# A nanobody's interface with a MarR family transcriptional regulator

The starting design is a nanobody (VHH) that sits against its target, a MarR family transcriptional regulator, chiefly through its CDR3 loop. All structures and outcomes here come from computation, and none has been measured experimentally.

Target sequence: MAAKESKKGKARGGGIRVRRAYDPPEPEDGARVLVDRLWPRGLAKEDAQLDEWCKDVAPSAELRKWYGHEEERFAEFAERYRGELAEGAAAAAVERLRELAADGPLTLLTATKEVPRSNAAVLGEVLRGEG

Starting nanobody: DVQLVESGGGLVQPGGSLRLSCAASGRTSSINTMGWFRQAPGKEREFIGAISWPGGRTYYALSEKGRFTISRDNSKNTLYLQMNSLRPEDTAVYYCAAGHFKYSTSAETYDYWGQGTLVTVSS

Predicted starting complex, target first:
């Protein structure tokens, strides 16, 4: 009861999770969407149990190669990636993913090992309206 | 192990209609979507629309303006493309494709392809 006092103001990306594509599927995942440009090595498409491979929201090849998952580059990566997500096919895909998240749980999947510094983590923040 | 065979292509006058069919056979139990693409000479393969199952729906490329309708006969694993008000710029090879994802608009996300059927719209 009292613990829900912020419910009115709570930004509910409520069912938006970020997980590795290699993690076993879970019922709580809801809609499962891969958001990387490249298919995860060693994962068969028929085994992935994906609802969608949404390449439109993946970072450009140029940005991905520049980032190279260097920790000191993540802040700039996130800023540039948000810029890519604001335009064109990526922006349209962002709005569609928000609609999916409004209908039920949405899990963003990535092959990236360091999930907190992944494109999927940044996209999750965008979908939740966090910046 | 999934085969797709298109049929129904041919020559049609501007303003005419044509219905394409795509029969799927083989190990179709793992397929969750079927769709149509086309490729005009010198151009990239273009998504037209698709239908998915279970629980999915029919959806179309944003550029399509309601002249084309996709349907599927579940009992026969057959996908259809009804094309109306055809124009010369619709001349292309039309491809049927199938894949594993419920929402799929990029050619790279489809795993199985037919040989294509030519549609020519000309006087």
């Amino acid at each position: 009861m009292a613990a829900k006092e912020s419910k009115k103001g709570k930004a509910r990306g409520g069912g938006i999770r970020v997980r590795r594509a290699y993690d076993p599927p879970e019922p709580e995942d809801g809609a499962r969407v891969l958001v990387d440009r490249l298919w995860p090595r060693g994962l068969a498409k028929e085994d992935a149990q994906l609802d969608e491979w949404c390449k439109d929201v993946a970072p450009s090849a140029e940005l991905r190669k520049w980032y190279g998952h260097e920790e000191e580059r993540f802040a700039e990566f996130a800023e540039r990636y948000r810029g890519e997500l604001a335009e064109g096919a990526a922006a349209a895909a962002v709005e569609r993913l928000r609609e999916l998240a409004a209908d039920g749980p949405l899990t963003l999947l990535t092959a990236t090992k360091e999930v907190p510094r992944s494109n999927a983590a940044v996209l999750g923040e965008v979908l939740r309206g966090e910046g | 192990d999934v085969q797709l065979v298109e049929s129904g292509g041919g020559l049609v006058q501007p303003g005419g209609s044509l219905r394409l069919s795509c029969a799927a056979s083989g190990r179709t139990s793992s397929i969750n979507t079927m769709g149509w693409f086309r490729q005009a000479p010198g151009k990239e393969r273009e998504f037209i629309g698709a239908i998915s199952w279970p629980g999915g729906r029919t959806y179309y490329a944003l550029s399509e303006k309601g002249r084309f309708t996709i349907s599927r006969d579940n009992s026969k694993n057959t996908l259809y493309l009804q094309m109306n008000s055809l124009r010369p710029e619709d001349t292309a090879v039309y491809y049927c494709a199938a894949g594993h994802f419920k929402y799929s608009t990029s050619a790279e996300t489809y795993d199985y392809w037919g040989q294509g059927t030519l549609v020519t719209v000309s006087s």

Numbering is sequential along each chain and follows no antibody scheme. Binder F101 rests among target W39, K45, L50 and W53. Binder K102 and Y103 both form main-chain hydrogen bonds with the backbone of target D51. K102 also makes a salt bridge to that aspartate, while the Y103 ring lies against target E52 and R96. Further along the loop, T109 touches target W53 and D111 pairs with target K45. This design is the first baseline, and each mutant is built on, and compared with, the baseline current at that point.

## CDR3 against target K45 and D51 to W53

With F101K+K102H, predicted binding is reduced. The mutant cannot be placed reliably on the target, so any explanation rests on the old contacts. Lysine brings a charge to the hydrophobic patch of target W39, L50 and W53, and histidine, mostly neutral, is a poorer partner for target D51. Either could be responsible.

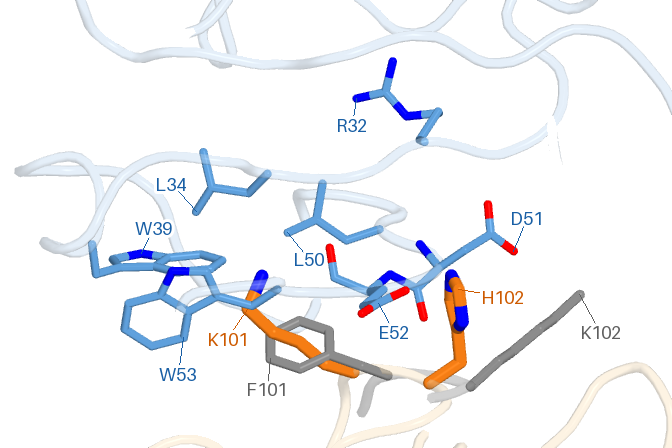
F101K+K102H is laid onto the baseline pose near target W39, L50, D51 and W53, with old side chains in gray, new ones in orange and target residues in blue. Here and below, any dashes link polar atoms that lie close in one sampled model; the description keeps to bonds found in a majority of the models.

F101L+T109V gives weaker predicted binding. Leucine is hydrophobic but lacks the flat ring that meets target W39 and W53, while valine removes a hydroxyl beside target W53. The new contacts are uncertain, and this mutant cannot separate the two effects.

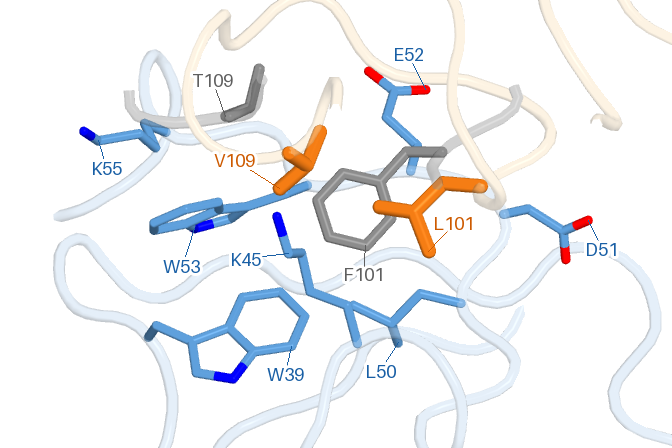
F101L+T109V is shown with target W39, K45, L50, W53 and K55.

K102D is predicted to be damaging. No dependable arrangement of the complex emerges, but the likely cause is simple: a positive side chain paired with target D51 becomes a negative one, replacing attraction with repulsion.

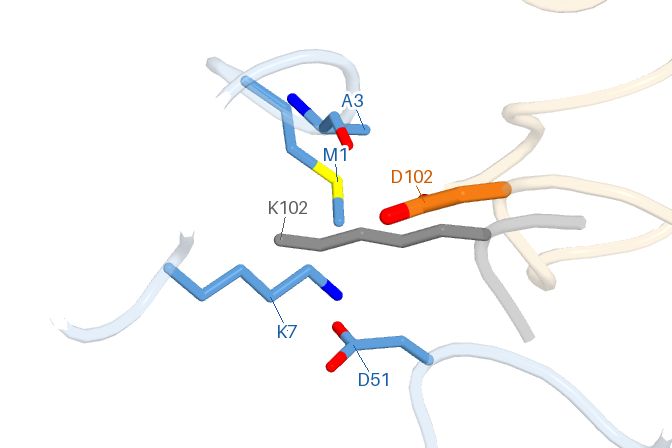
K102D is shown with target D51 and K7.

For K102N+Y103V, predicted binding is much weaker. Asparagine cannot form the salt bridge to target D51, and valine is probably too short to cover target E52 and R96. Both positions also hydrogen-bond to the target backbone, which may compound the loss, although the mutant's placement is unresolved.

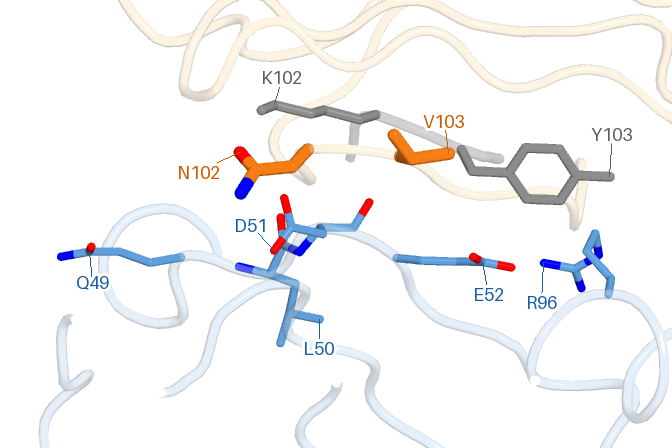
K102N+Y103V appears beside target D51, E52 and R96.

F101L alone sharply reduces predicted binding. The nanobody no longer has a well-defined position, which suggests that the patch around target W39 and W53 needs the size and shape of phenylalanine as well as its hydrophobicity. The contacts do not explain why the loss is smaller when T109V accompanies it.

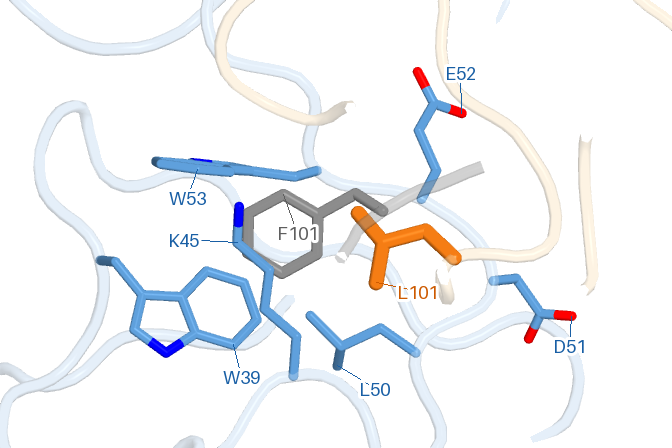
F101L is shown among target W39, K45, L50 and W53.

Y103N+D111Y is predicted to be severely damaging. It removes both the ring lying against target E52 and R96 and the charge paired with target K45. No trustworthy new contacts replace them, and either loss could dominate. The starting design remains the baseline.

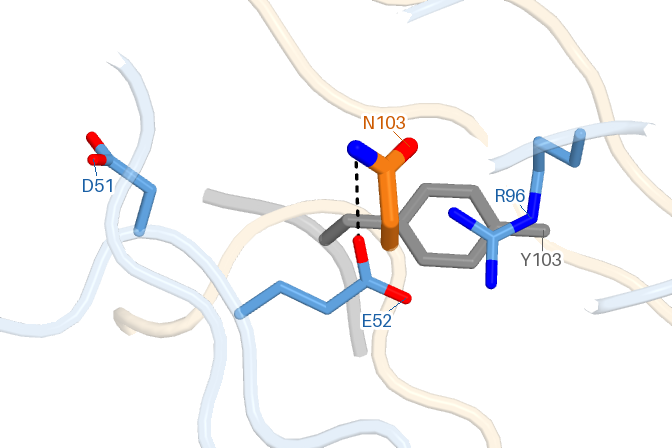
The Y103N substitution is shown with target D51, E52 and R96.

## CDR3 position 106 and the surrounding loop

With H100K+S106W, predicted binding is improved. Binder S106 has no consistent contact, whereas tryptophan lies against target K55 and hydrogen-bonds to target D56. An indole suits this spot, offering a broad face to lysine's hydrocarbon chain and an NH that can donate a hydrogen bond. Binder position 100 only grazes target K45 and E46, before and after. The gain comes despite loss of the backbone hydrogen bond between binder Y103 and target D51. Both substitutions enter the baseline.

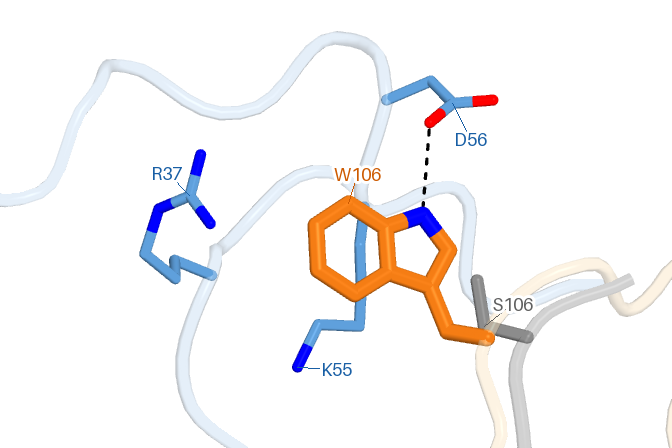
The S106W substitution is shown with target R37, K55 and D56.

R57G+W106V makes predicted binding much weaker. Binder R57, in CDR2, only brushes target R96, while valine at 106 has neither the reach nor the side-chain donor to keep the contacts with target K55 and D56. That makes W106V a plausible cause, but the binding geometry is uncertain and glycine might also loosen CDR2.

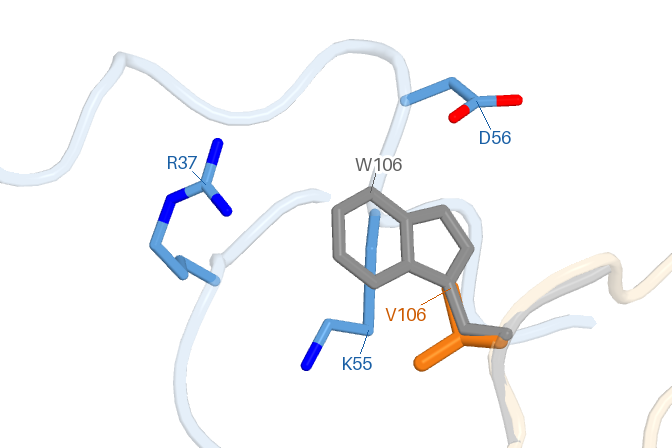
W106V is overlaid on the baseline pose beside target R37, K55 and D56.

W106S greatly reduces predicted binding. Restoring serine removes the ring that meets target K55 and D56, and the complex loses its clear arrangement. Because binder K100 stays, this mutant isolates position 106: the earlier gain depends on the tryptophan, and H100K cannot sustain it alone.

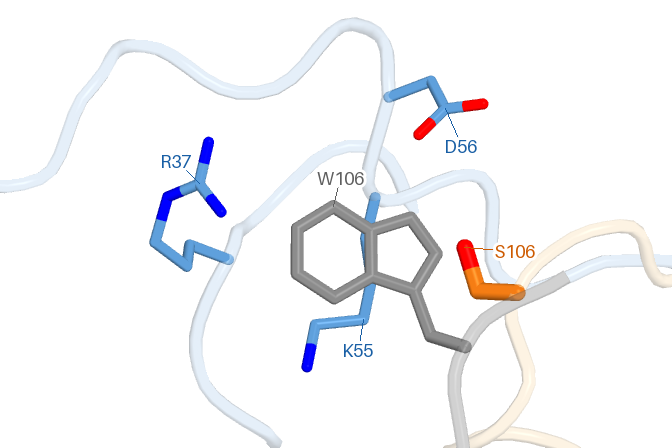
W106S appears next to target R37, K55 and D56.

Y103K+T109R is predicted to be highly damaging. Lysine at 103 might attract target E52, but it also faces the like charge of target R96 and offers no ring. Arginine may be too bulky where the small T109 touches target W53. Both ideas are inferences, since the mutant's contacts cannot be assigned.

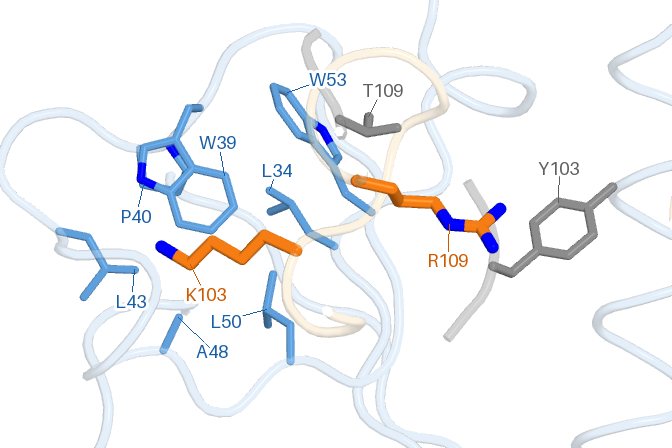
Y103K+T109R is laid onto the baseline pose, with target W39, L43, L50 and W53 drawn.

For K100N+Y103L, predicted binding is far weaker. Asparagine removes a positive charge at the fringe of target K45 and E46, and leucine replaces the aromatic face against target E52 and R96. No reliable placement results. Every mutant so far that drops the ring at binder 103 fares poorly, though each carries a second substitution. The baseline still holds only H100K+S106W.

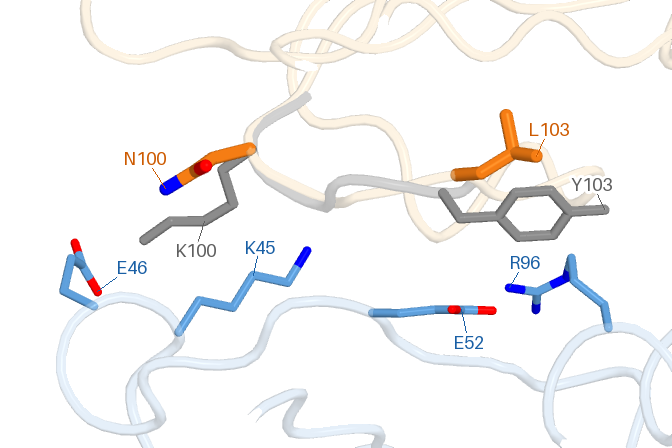
K100N+Y103L is superimposed on the baseline pose near target K45, E46, E52 and R96.

## Side chains facing target K55 and R96

E108D gives stronger predicted binding. Binder E108 leans against target W53 and K55 and forms a salt bridge with the lysine. Aspartate, one methylene shorter, keeps the salt bridge and gives up the packing. The contacts alone do not explain the gain, but a shorter side chain may hold the same charge pair with less crowding or less flexibility to lose. D108 is carried forward.

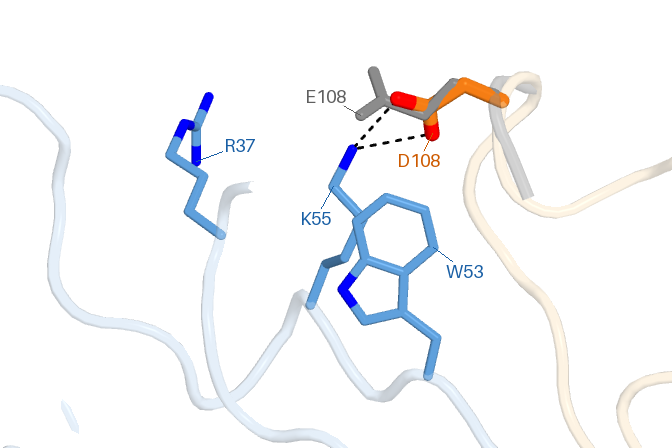
E108D is shown with target R37, W53 and K55.

S52N+Y103W is predicted to be advantageous. Binder position 52, in CDR2, makes no stable target contact as either residue. Tryptophan at 103 meets target E52 and R96 just as tyrosine does, and its larger ring probably covers them better, perhaps with a cation–π attraction to the arginine. An indirect contribution from S52N cannot be excluded. Both substitutions join the baseline.

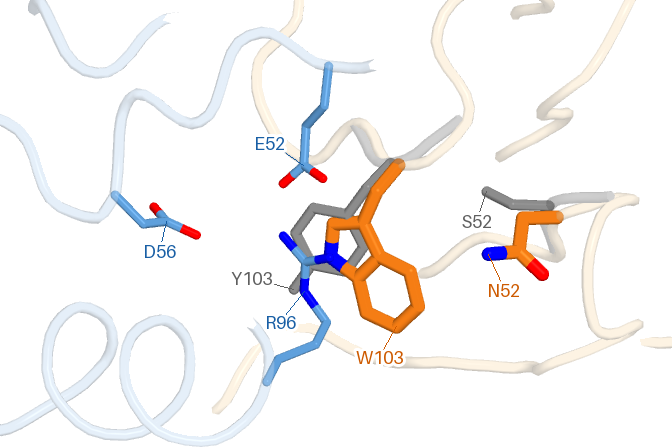
Binder S52N+Y103W is shown with target E52, D56 and R96.

## The aromatic positions of CDR3

With F101Y, predicted binding is strongly reduced. In the current baseline, binder F101 contacts target W39 and the stretch from L50 to W53. Tyrosine keeps that stretch but loses target W39. The only chemical difference is a hydroxyl, which probably shifts the ring or is costly to bury in this hydrophobic site.

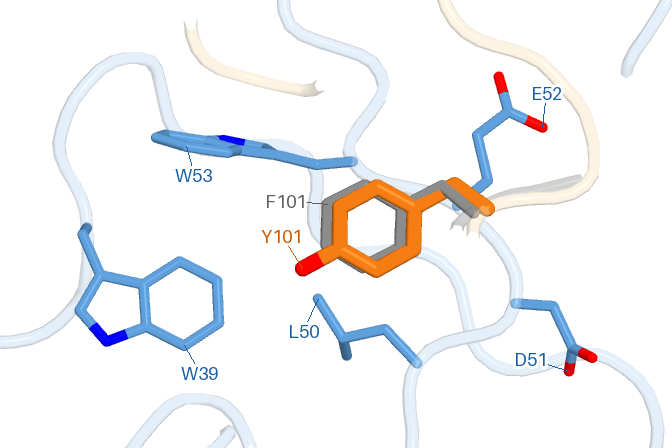
F101Y is shown among target W39, L50, D51, E52 and W53.

F101Y+D108W leaves predicted binding much weaker than the baseline's. Alongside the hydroxyl at 101, a bulky neutral ring replaces the aspartate that pairs with target K55 and, in this baseline, makes a backbone hydrogen bond to target K45. Unlike F101Y alone, this mutant has no settled position on the target, which suggests further disruption from D108W.

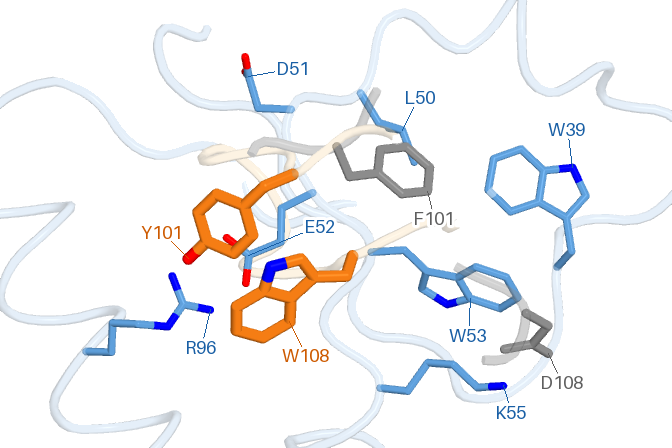
F101Y+D108W is overlaid on the baseline pose with target W39, L50, W53 and K55.

W103Y+W106D is predicted to be very damaging. Tyrosine at 103 serves in earlier baselines, so suspicion falls mainly on W106D, which removes the ring lying against target R37 and K55 and puts a negative charge near target D56. This agrees with the serine and valine results, although the new contacts are unknown and the two substitutions are not separated. The baseline is retained.

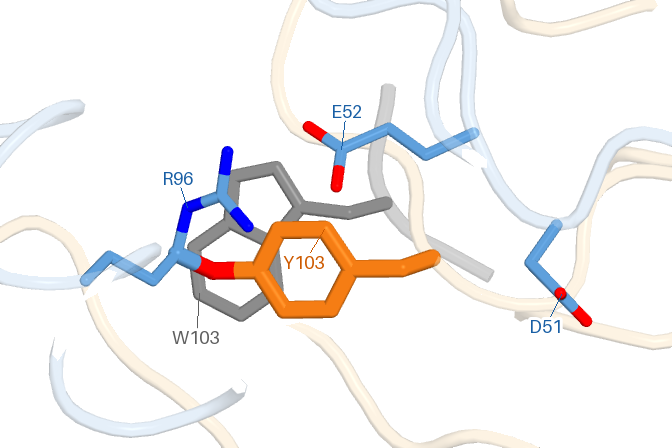
The W103Y substitution appears beside target D51, E52 and R96.

## The whole interface

The best design overall carries S52N+H100K+Y103W+S106W+E108D. Its predicted binding is much stronger than that of the starting design, and its interface is modelled with confidence.

Final nanobody: DVQLVESGGGLVQPGGSLRLSCAASGRTSSINTMGWFRQAPGKEREFIGAINWPGGRTYYALSEKGRFTISRDNSKNTLYLQMNSLRPEDTAVYYCAAGKFKWSTWADTYDYWGQGTLVTVSS

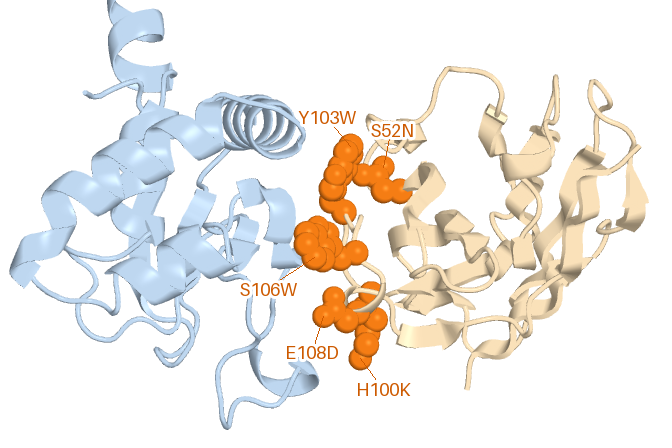
The final complex is shown with the target in pale blue, the binder in pale orange and the side chains that differ from the start as orange spheres.

CDR3 still supplies most of the interface. In addition to the contacts at 101 to 103, 106 and 108, binder T105 hydrogen-bonds to target D56, and binder T109 rests against target W53 and K55. Outside the loop, binder R57 forms a salt bridge with target E99, and framework residue L62 touches target G88 and A89.

For this target, the predictions favor a CDR3 that combines aromatic rings with matched charges. They favor phenylalanine at 101 for the patch of target W39, L50 and W53, and lysine at 102 for both the backbone and the charge of target D51. Position 106 does best with tryptophan, which reaches target R37, K55 and D56. At 108, aspartate is preferred to glutamate opposite target K55. A large aromatic appears to suit 103, against target E52 and R96, although that evidence comes entirely from double mutants.

The predictions disfavor even conservative changes at binder 101, such as leucine or tyrosine, as well as a negative charge at 102 and a small side chain at 106. With less certainty, they also argue against a non-aromatic residue at 103 and bulky replacements at 108 or 109.